Side-chain swaps in a nanobody against an Acidobacteriota cytochrome c domain protein

The target, a cytochrome c domain-containing protein from an Acidobacteriota bacterium: MKRVCYIFPVLMLAGGLAWSLRTRADEKPDGAALFRSKCSMCHGVDGKGFAAIKTPDFTDPKVQAAITDKEMTAIIKEGKKGTVMAPFADKLKDDEIEALVKFIRSLNSKKNEKEK

The starting nanobody: QVQLQESGGGLVQAGSSLRLACAATGSISNIVYMGWYRQAPGKQRGMVAIIFSNGMTYYADSVKGRFTISRDNAKNTVYLQMNSLKPEDTATYYCHAKAYQYTGGGVTSLDYWGQGTQVTVSS

This is the structural model for those sequences.
């Protein structure tokens, strides 16, 4: 009985480390917070943009329908030539860009109209 | 509730300079950007230059390299230095402010306009 007890304490410590690693792997970037900190100066805190600098109104369903998720991702990474939209590939990780795309899609007023 | 007062317009010859000023009063802490628009007879009002609260600036292509927008935070005043003026720059120049208005559950953006100041550039 005494010799069996020496083996089990070591195995329990290994299990605790695995749980800690799993919780860090499940964290996702906050798209709303990233948009507010990185994008809202030019796109507006409400995502409606500013005509003065020709930034799009992301609440407009026509704007949302005119661009695919892949195109939106490429614009965030590479910027848009001839516009004020600078590239973010060096400043944002891929999962942060994905979170931004999901947040921008949530601004579509067509989705809000379905709730009427 | 932002009030805008322009000054500095006038009649000048081509190649001359003018400096416009726009003083802001009221709820100035909510200003997102200030700037200048212009409208010539028969044309639409168009952006000339803007300056954001963080100091970033944007210019219309037709004025880049000739016009400079700046801000004096102590006076809450935005300036437009207009160099190498051309007859095509003749217009009414309007000061503009974009400001947020916070409500109980949200935010909107509002546009405030000055009364305008005439700039006339003769050849």
């Amino acid at each position: 009985m005494k010799r069996v007890c020496y083996i089990f304490p070591v195995l329990m410590l290994a299990g605790g480390l695995a749980w800690s690693l799993r919780t860090r792997a499940d964290e996702k970037p906050d798209g709303a917070a990233l948009f507010r900190s990185k994008c809202s100066m030019c796109h507006g805190v409400d995502g409606k943009g500013f005509a003065a600098i020709k930034t799009p109104d992301f609440t407009d369903p026509k704007v949302q329908a005119a661009i695919t998720d892949k195109e939106m991702t490429a614009i965030i990474k590479e910027g848009k030539k001839g516009t004020v939209m600078a590239p973010f590939a060096d400043k944002l990780k891929d999962d942060e860009i994905e979170a931004l795309v999901k947040f921008i899609r949530s601004l579509n007023s067509k989705k809000n109209e379905k709730e009427k | 509730q932002v009030q805008l007062q322009e000054s500095g317009g006038g009649l000048v010859q081509a190649g001359s300079s003018l400096r416009l000023a726009c003083a802001a009063t009221g709820s100035i802490s909510n200003i997102v950007y200030m700037g200048w628009y212009r409208q010539a007879p028969g044309k639409q009002r168009g952006m000339v230059a803007i300056i954001f609260s963080n100091g970033m600036t944007y210019y219309a292509d037709s004025v880049k390299g000739r016009f400079t927008i700046s801000r004096d935070n102590a006076k809450n005043t935005v300036y437009l230095q207009m160099n190498s003026l051309k007859p095509e720059d003749t217009a009414t120049y309007y000061c503009h402010a974009k400001a947020y208005q916070y409500t109980g559950g949200g935010v909107t953006s509002l546009d405030y306009w000055g009364q305008g100041t005439q700039v006339t550039v003769s050849s």

The site combines a helical turn around the target's M41 with loops carrying V45, F50, I53 and V84. The nanobody's CDR1 rests on F50, CDR2 covers M41, I53 and V84, and CDR3 reaches V45 and F50. Numbering runs sequentially along each chain, without an antibody scheme. All structures and binding effects here are computed, not measured. Each trial makes swaps in the baseline, the best nanobody so far.

1. With Y100I, the nanobody is predicted to fall far behind the baseline. This CDR3 tyrosine lies against the target's V45 and hydrogen-bonds to its backbone. The variant has no reliable pose, perhaps because isoleucine offers neither the ring nor the hydroxyl.

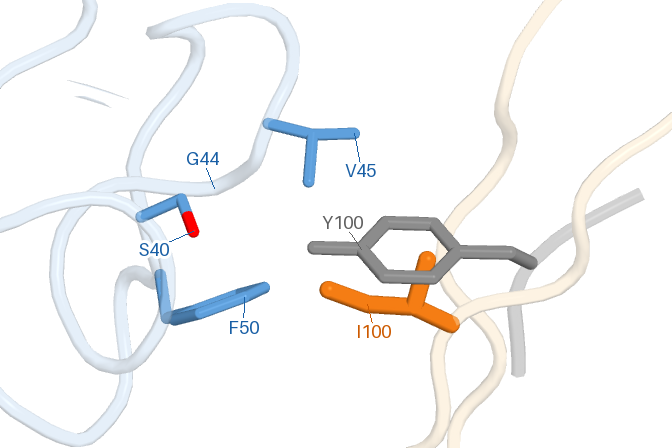
Y100I near the target's V45 and F50, with the old side chain gray, the new one orange and target residues blue. These views use one predicted model apiece and draw its polar contacts as dashes; the text counts only contacts that most of the models share.

2. Here S53T/Y100W sharply lowers predicted binding, and the pose is uncertain. The binder's S53, in CDR2, only grazes the target's M41, so I suspect position 100. Tryptophan is aromatic, but bulkier, with its donor placed differently.

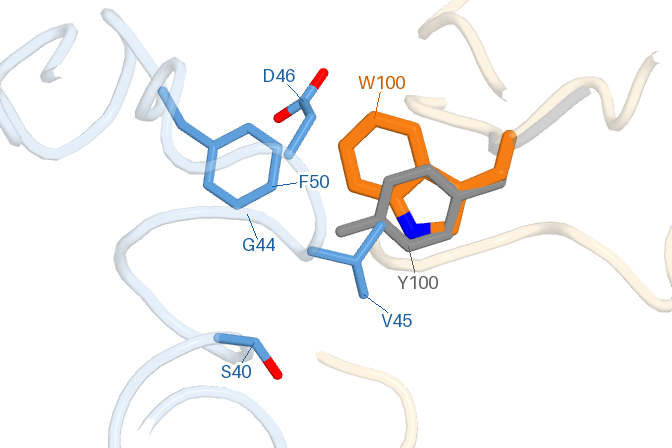
Y100W overlaid on the baseline pose, near the target's V45, D46 and F50.

3. In the S53T/N54D/Y100K variant, modelled recognition is much poorer, with no dependable placement. Aspartate puts a charge where the binder's N54 meets the target's nonpolar M41, and lysine replaces the ring on V45. Either could hurt.

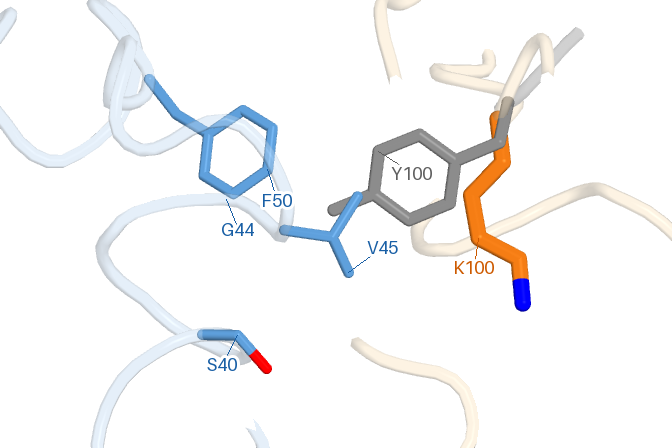
Y100K overlaid on the baseline pose, near the target's V45 and F50.

4. Y100R gives a far weaker predicted hit, without a settled pose. Arginine donates hydrogen bonds readily, so a donor alone seems insufficient beside the target's V45; tyrosine's shape probably matters too.

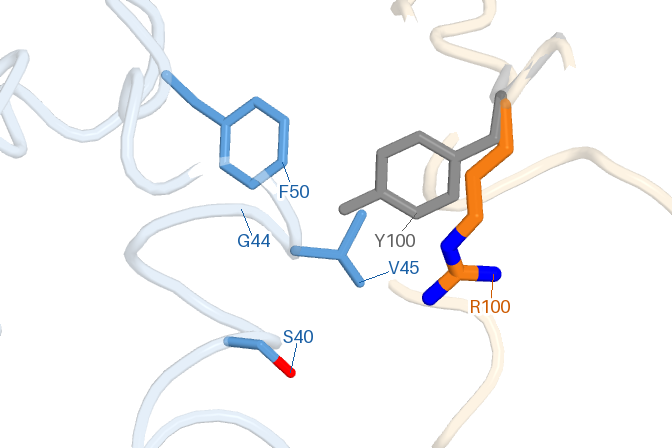
Y100R overlaid on the baseline pose, near the target's V45 and F50.

5. With Y58I/V107S, the baseline is expected to remain the better binder. The binder's Y58, in CDR2, covers the target's I53 and V84, while V107, in CDR3, touches V45. Both swaps remove nonpolar surface, which may explain the uncertain docking.

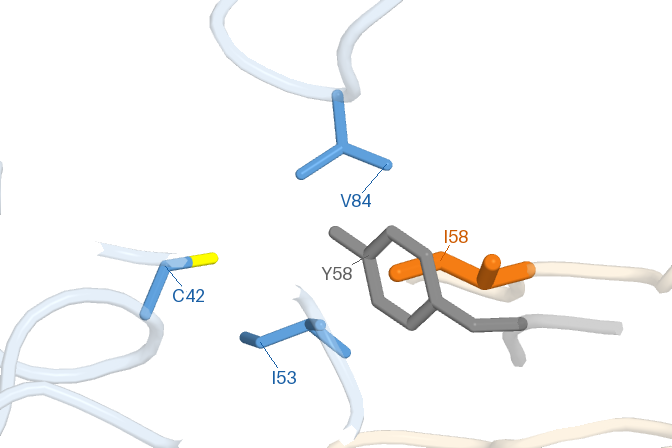
Y58I near the target's C42, I53 and V84.

6. Here F52W/K98V raises predicted binding and becomes the baseline. In CDR2, phenylalanine contacts the target's M41 and I53; tryptophan instead contacts M41, C42 and V84 and hydrogen-bonds to the M41 backbone, presumably through its ring NH. In CDR3, valine keeps lysine's contact with the target's F50, without the charge. The binder's Y33 takes up the target's I53 as Y58 leaves it, and framework Y37 gains packing and a backbone hydrogen bond at the target's A52. The swaps share the credit.

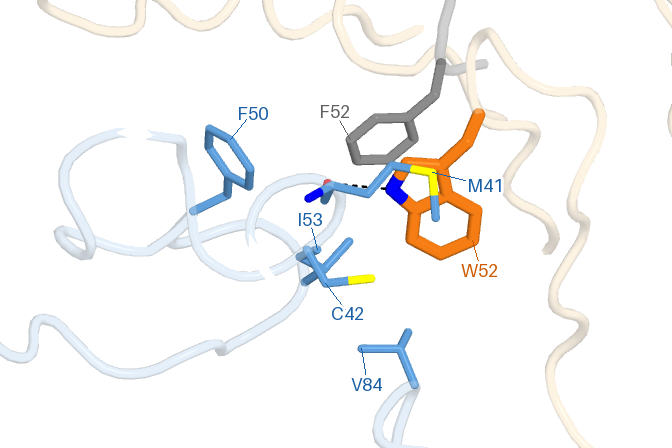
F52W among the target's M41, C42, F50, I53 and V84.

7. In the Y33R variant, predicted recognition is much poorer and no clear pose emerges. This CDR1 ring spans the target's F50 and I53, a greasy patch that probably suits a flexible, charged side chain badly.

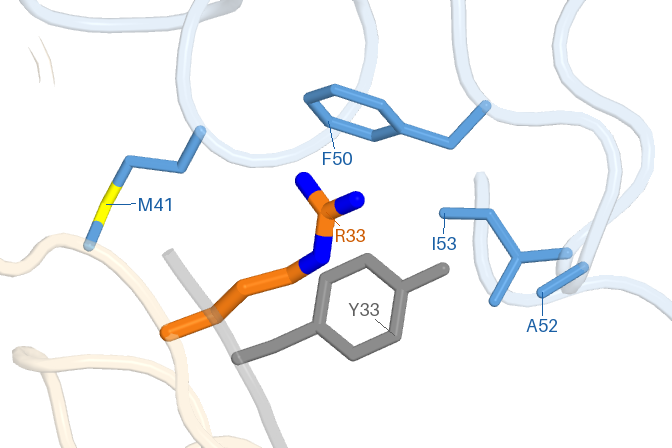
Y33R near the target's M41, F50, A52 and I53.

8. Y100I, now on the newer baseline, is again a far weaker predicted hit with no reliable pose. The tyrosine here touches the target's F50 as well as V45, and the gains elsewhere apparently cannot cover its loss.

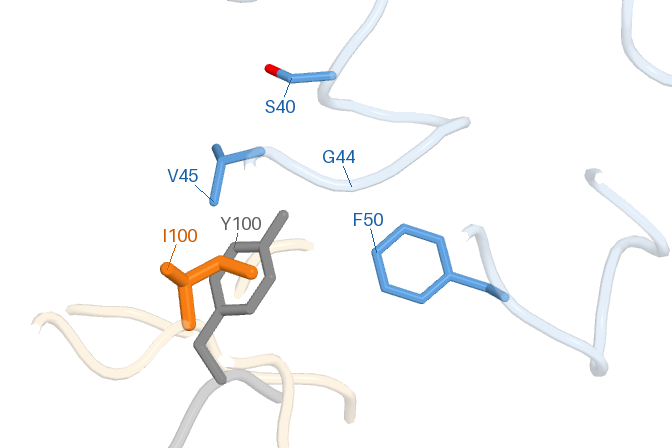
Y100I near the target's S40, G44, V45 and F50.

9. With I50L/Y58Q/S109A, the baseline should bind far better, by prediction. The binder's I50 (CDR2) touches the target's I53, and S109 (CDR3) touches F50. Y58 now lies on the target's T83 and V84, hydrogen-bonding to the G82 and T83 backbone. Losing that ring is a plausible cause, but the variant cannot be placed with confidence and no swap is isolated.

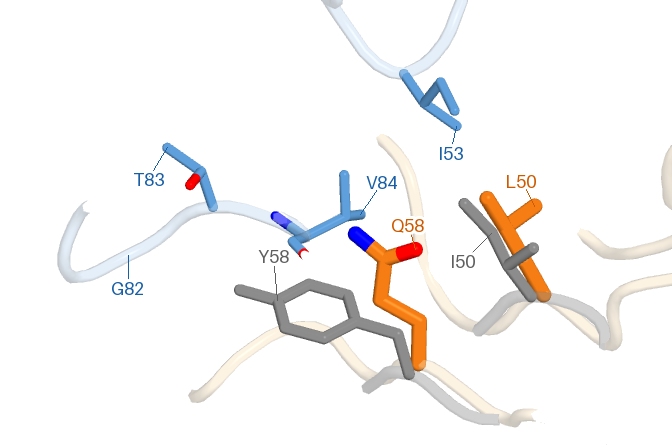
Y58Q and I50L overlaid on the baseline pose, near the target's I53, G82, T83 and V84.

10. Here Y33E/S109N greatly lowers computed binding and leaves the pose unresolved. Both positions touch the target's F50. As with arginine, a charge replacing the ring at 33 looks unsuitable, though asparagine may contribute.

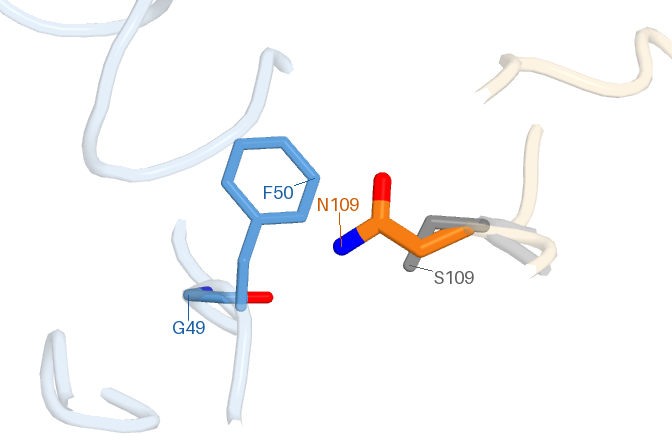
S109N overlaid on the baseline pose, beside the target's G49 and F50.

11. In the N54G/Y100G/S109M variant, predicted recognition is far poorer, with no trustworthy pose. The glycines remove side chains from the target's M41, V45 and F50, and may loosen both binder loops. Any effect of methionine beside F50 is obscured.

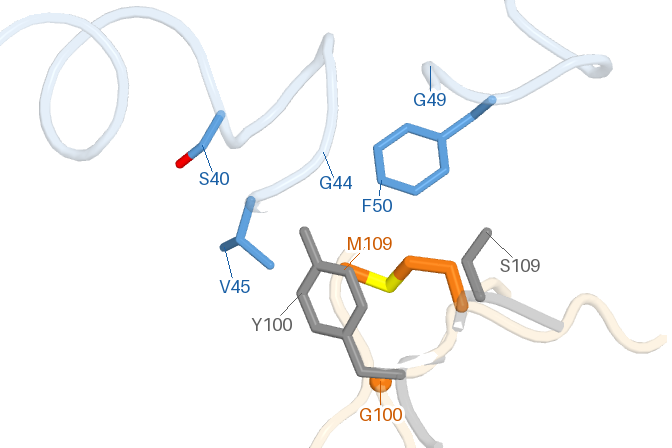
S109M and Y100G overlaid on the baseline pose, near the target's V45, G49 and F50.

12. I50F/V98I/Y100D makes a much weaker predicted hit. The new residues at 50 and 98 still touch the target's I53 and F50, respectively, but aspartate only brushes V45, losing the hydrogen bond and the F50 contact. The binder's V32 also leaves the target's F50, and Y58 loses its bond to G82. A new contact from framework M47 to the target's I53 evidently does not compensate.

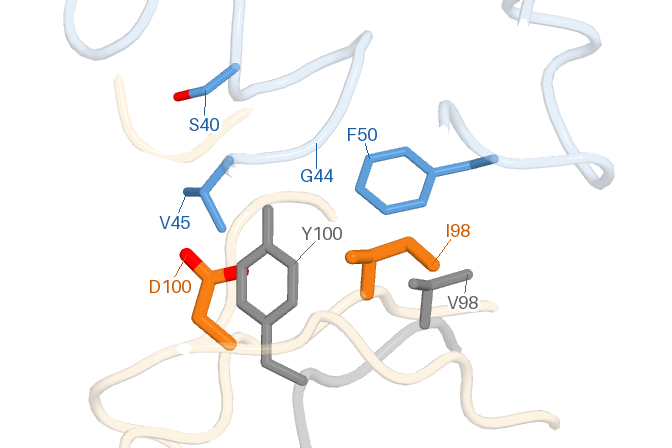
Y100D and V98I near the target's V45 and F50.

13. With Y58W, the nanobody is predicted to outperform the baseline, and replaces it. Tryptophan keeps the packing on the target's T83 and V84 and the T83 backbone bond, but not the bond to G82. The binder's M47 also reaches the target's I53. The broader ring probably fits this loop well enough to outweigh the lost bond.

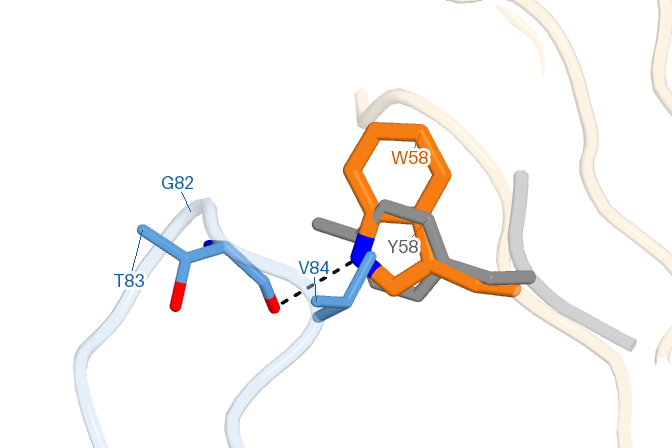
Y58W against the target's G82, T83 and V84.

14. Here W58F/S109W sharply lowers predicted binding, and the docking is unreliable. Phenylalanine has no donor for the target's T83 backbone, while tryptophan at 109 may crowd the target's F50. Either could be responsible.

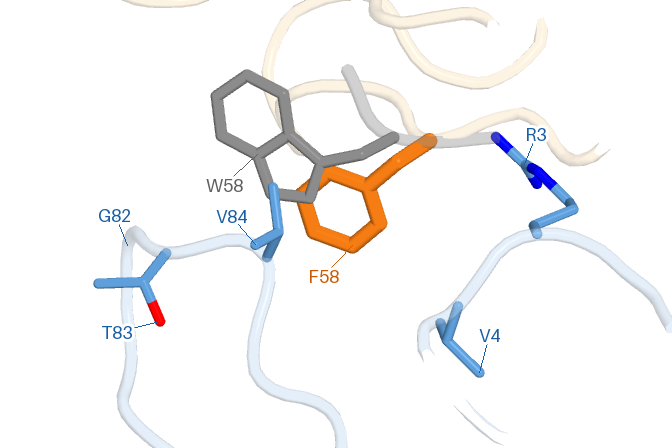
W58F with the target's R3, V4, G82, T83 and V84.

15. In the Y33F/S53M/S109A variant, predicted recognition improves, and all three swaps are carried forward. Phenylalanine still spans the target's F50 and I53, and alanine still touches F50, so both hydroxyls appear dispensable. The binder's M53 makes no lasting contact, and V32 slips off the target's F50. A less polar surface may help, but the contacts do not explain the gain.

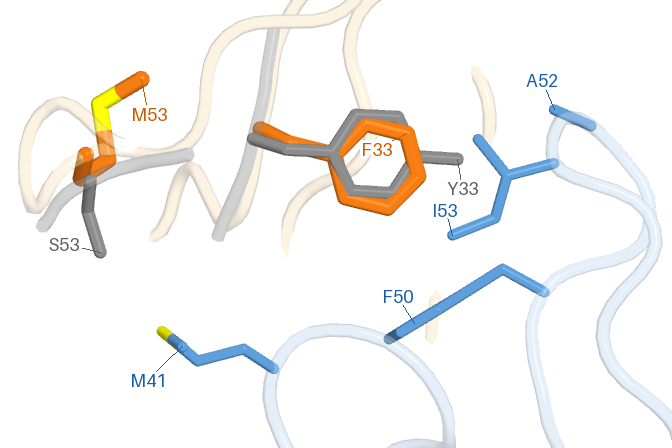
Y33F and S53M near the target's M41, F50, A52 and I53.

16. V32G/I50T/Y100A is a far weaker predicted hit, with no well-defined pose. The binder's V32, in CDR1, is by now marginal. Threonine brings polarity to the target's I53, and alanine gives up the tyrosine's hold on V45 and F50, probably enough by itself.

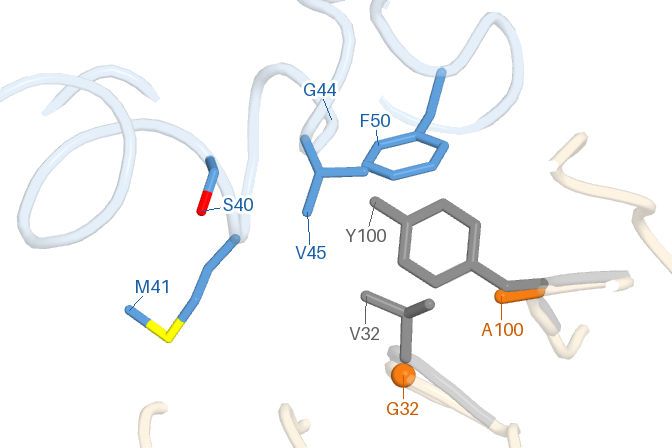
Y100A and V32G overlaid on the baseline pose, near the target's M41, V45 and F50.

17. With F33Y/W52F/W58F, the baseline is predicted to remain much the better binder. Both new phenylalanines pack against the target's I53, with 52 also on M41 and F50, and 58 on V84, but the backbone bonds to M41 and T83 disappear. The binder's Y33 shifts from the target's I53 to A52, and Y37 and M47 lose their contacts. V32 and V107 regain the target's F50 and V45, respectively, yet packing alone seems a poor substitute for those bonds.

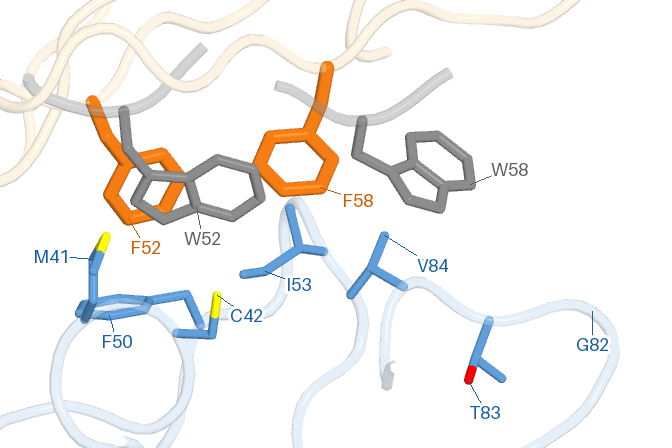
W52F and W58F near the target's M41, C42, F50, I53, T83 and V84.

The best design comes from trial 15 and carries Y33F/F52W/S53M/Y58W/K98V/S109A. It has a confidently modelled interface and is predicted to bind far better than the starting nanobody.

Its sequence: QVQLQESGGGLVQAGSSLRLACAATGSISNIVFMGWYRQAPGKQRGMVAIIWMNGMTWYADSVKGRFTISRDNAKNTVYLQMNSLKPEDTATYYCHAVAYQYTGGGVTALDYWGQGTQVTVSS

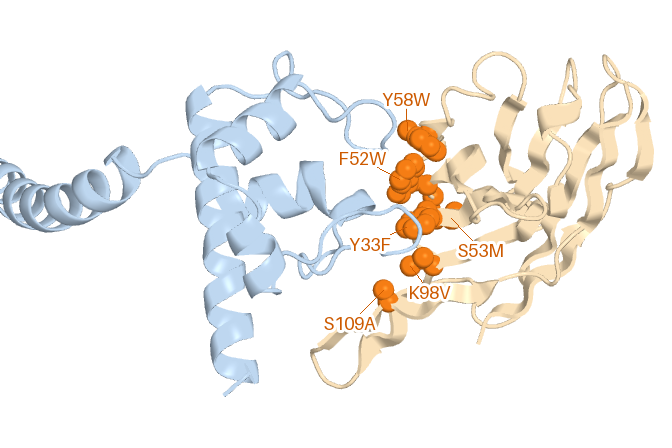
The final complex, with the target pale blue, the binder pale orange and side chains that differ from the start as orange spheres.

For this target, the predictions favor aromatic side chains that both pack and hydrogen-bond to the backbone: the binder's Y100 at the target's V45, W52 at M41, W58 at T83 and framework Y37 at A52. Between these, they favor nonpolar cover, with the binder's F33, V98 and A109 on the target's F50, and F33, M47 and I50 on I53. Avoid replacing Y100, since every variant that does so fares far worse, and avoid charge at 33. On weaker evidence, from combined swaps, keep 109 small and avoid rings without a donor at 52 and 58.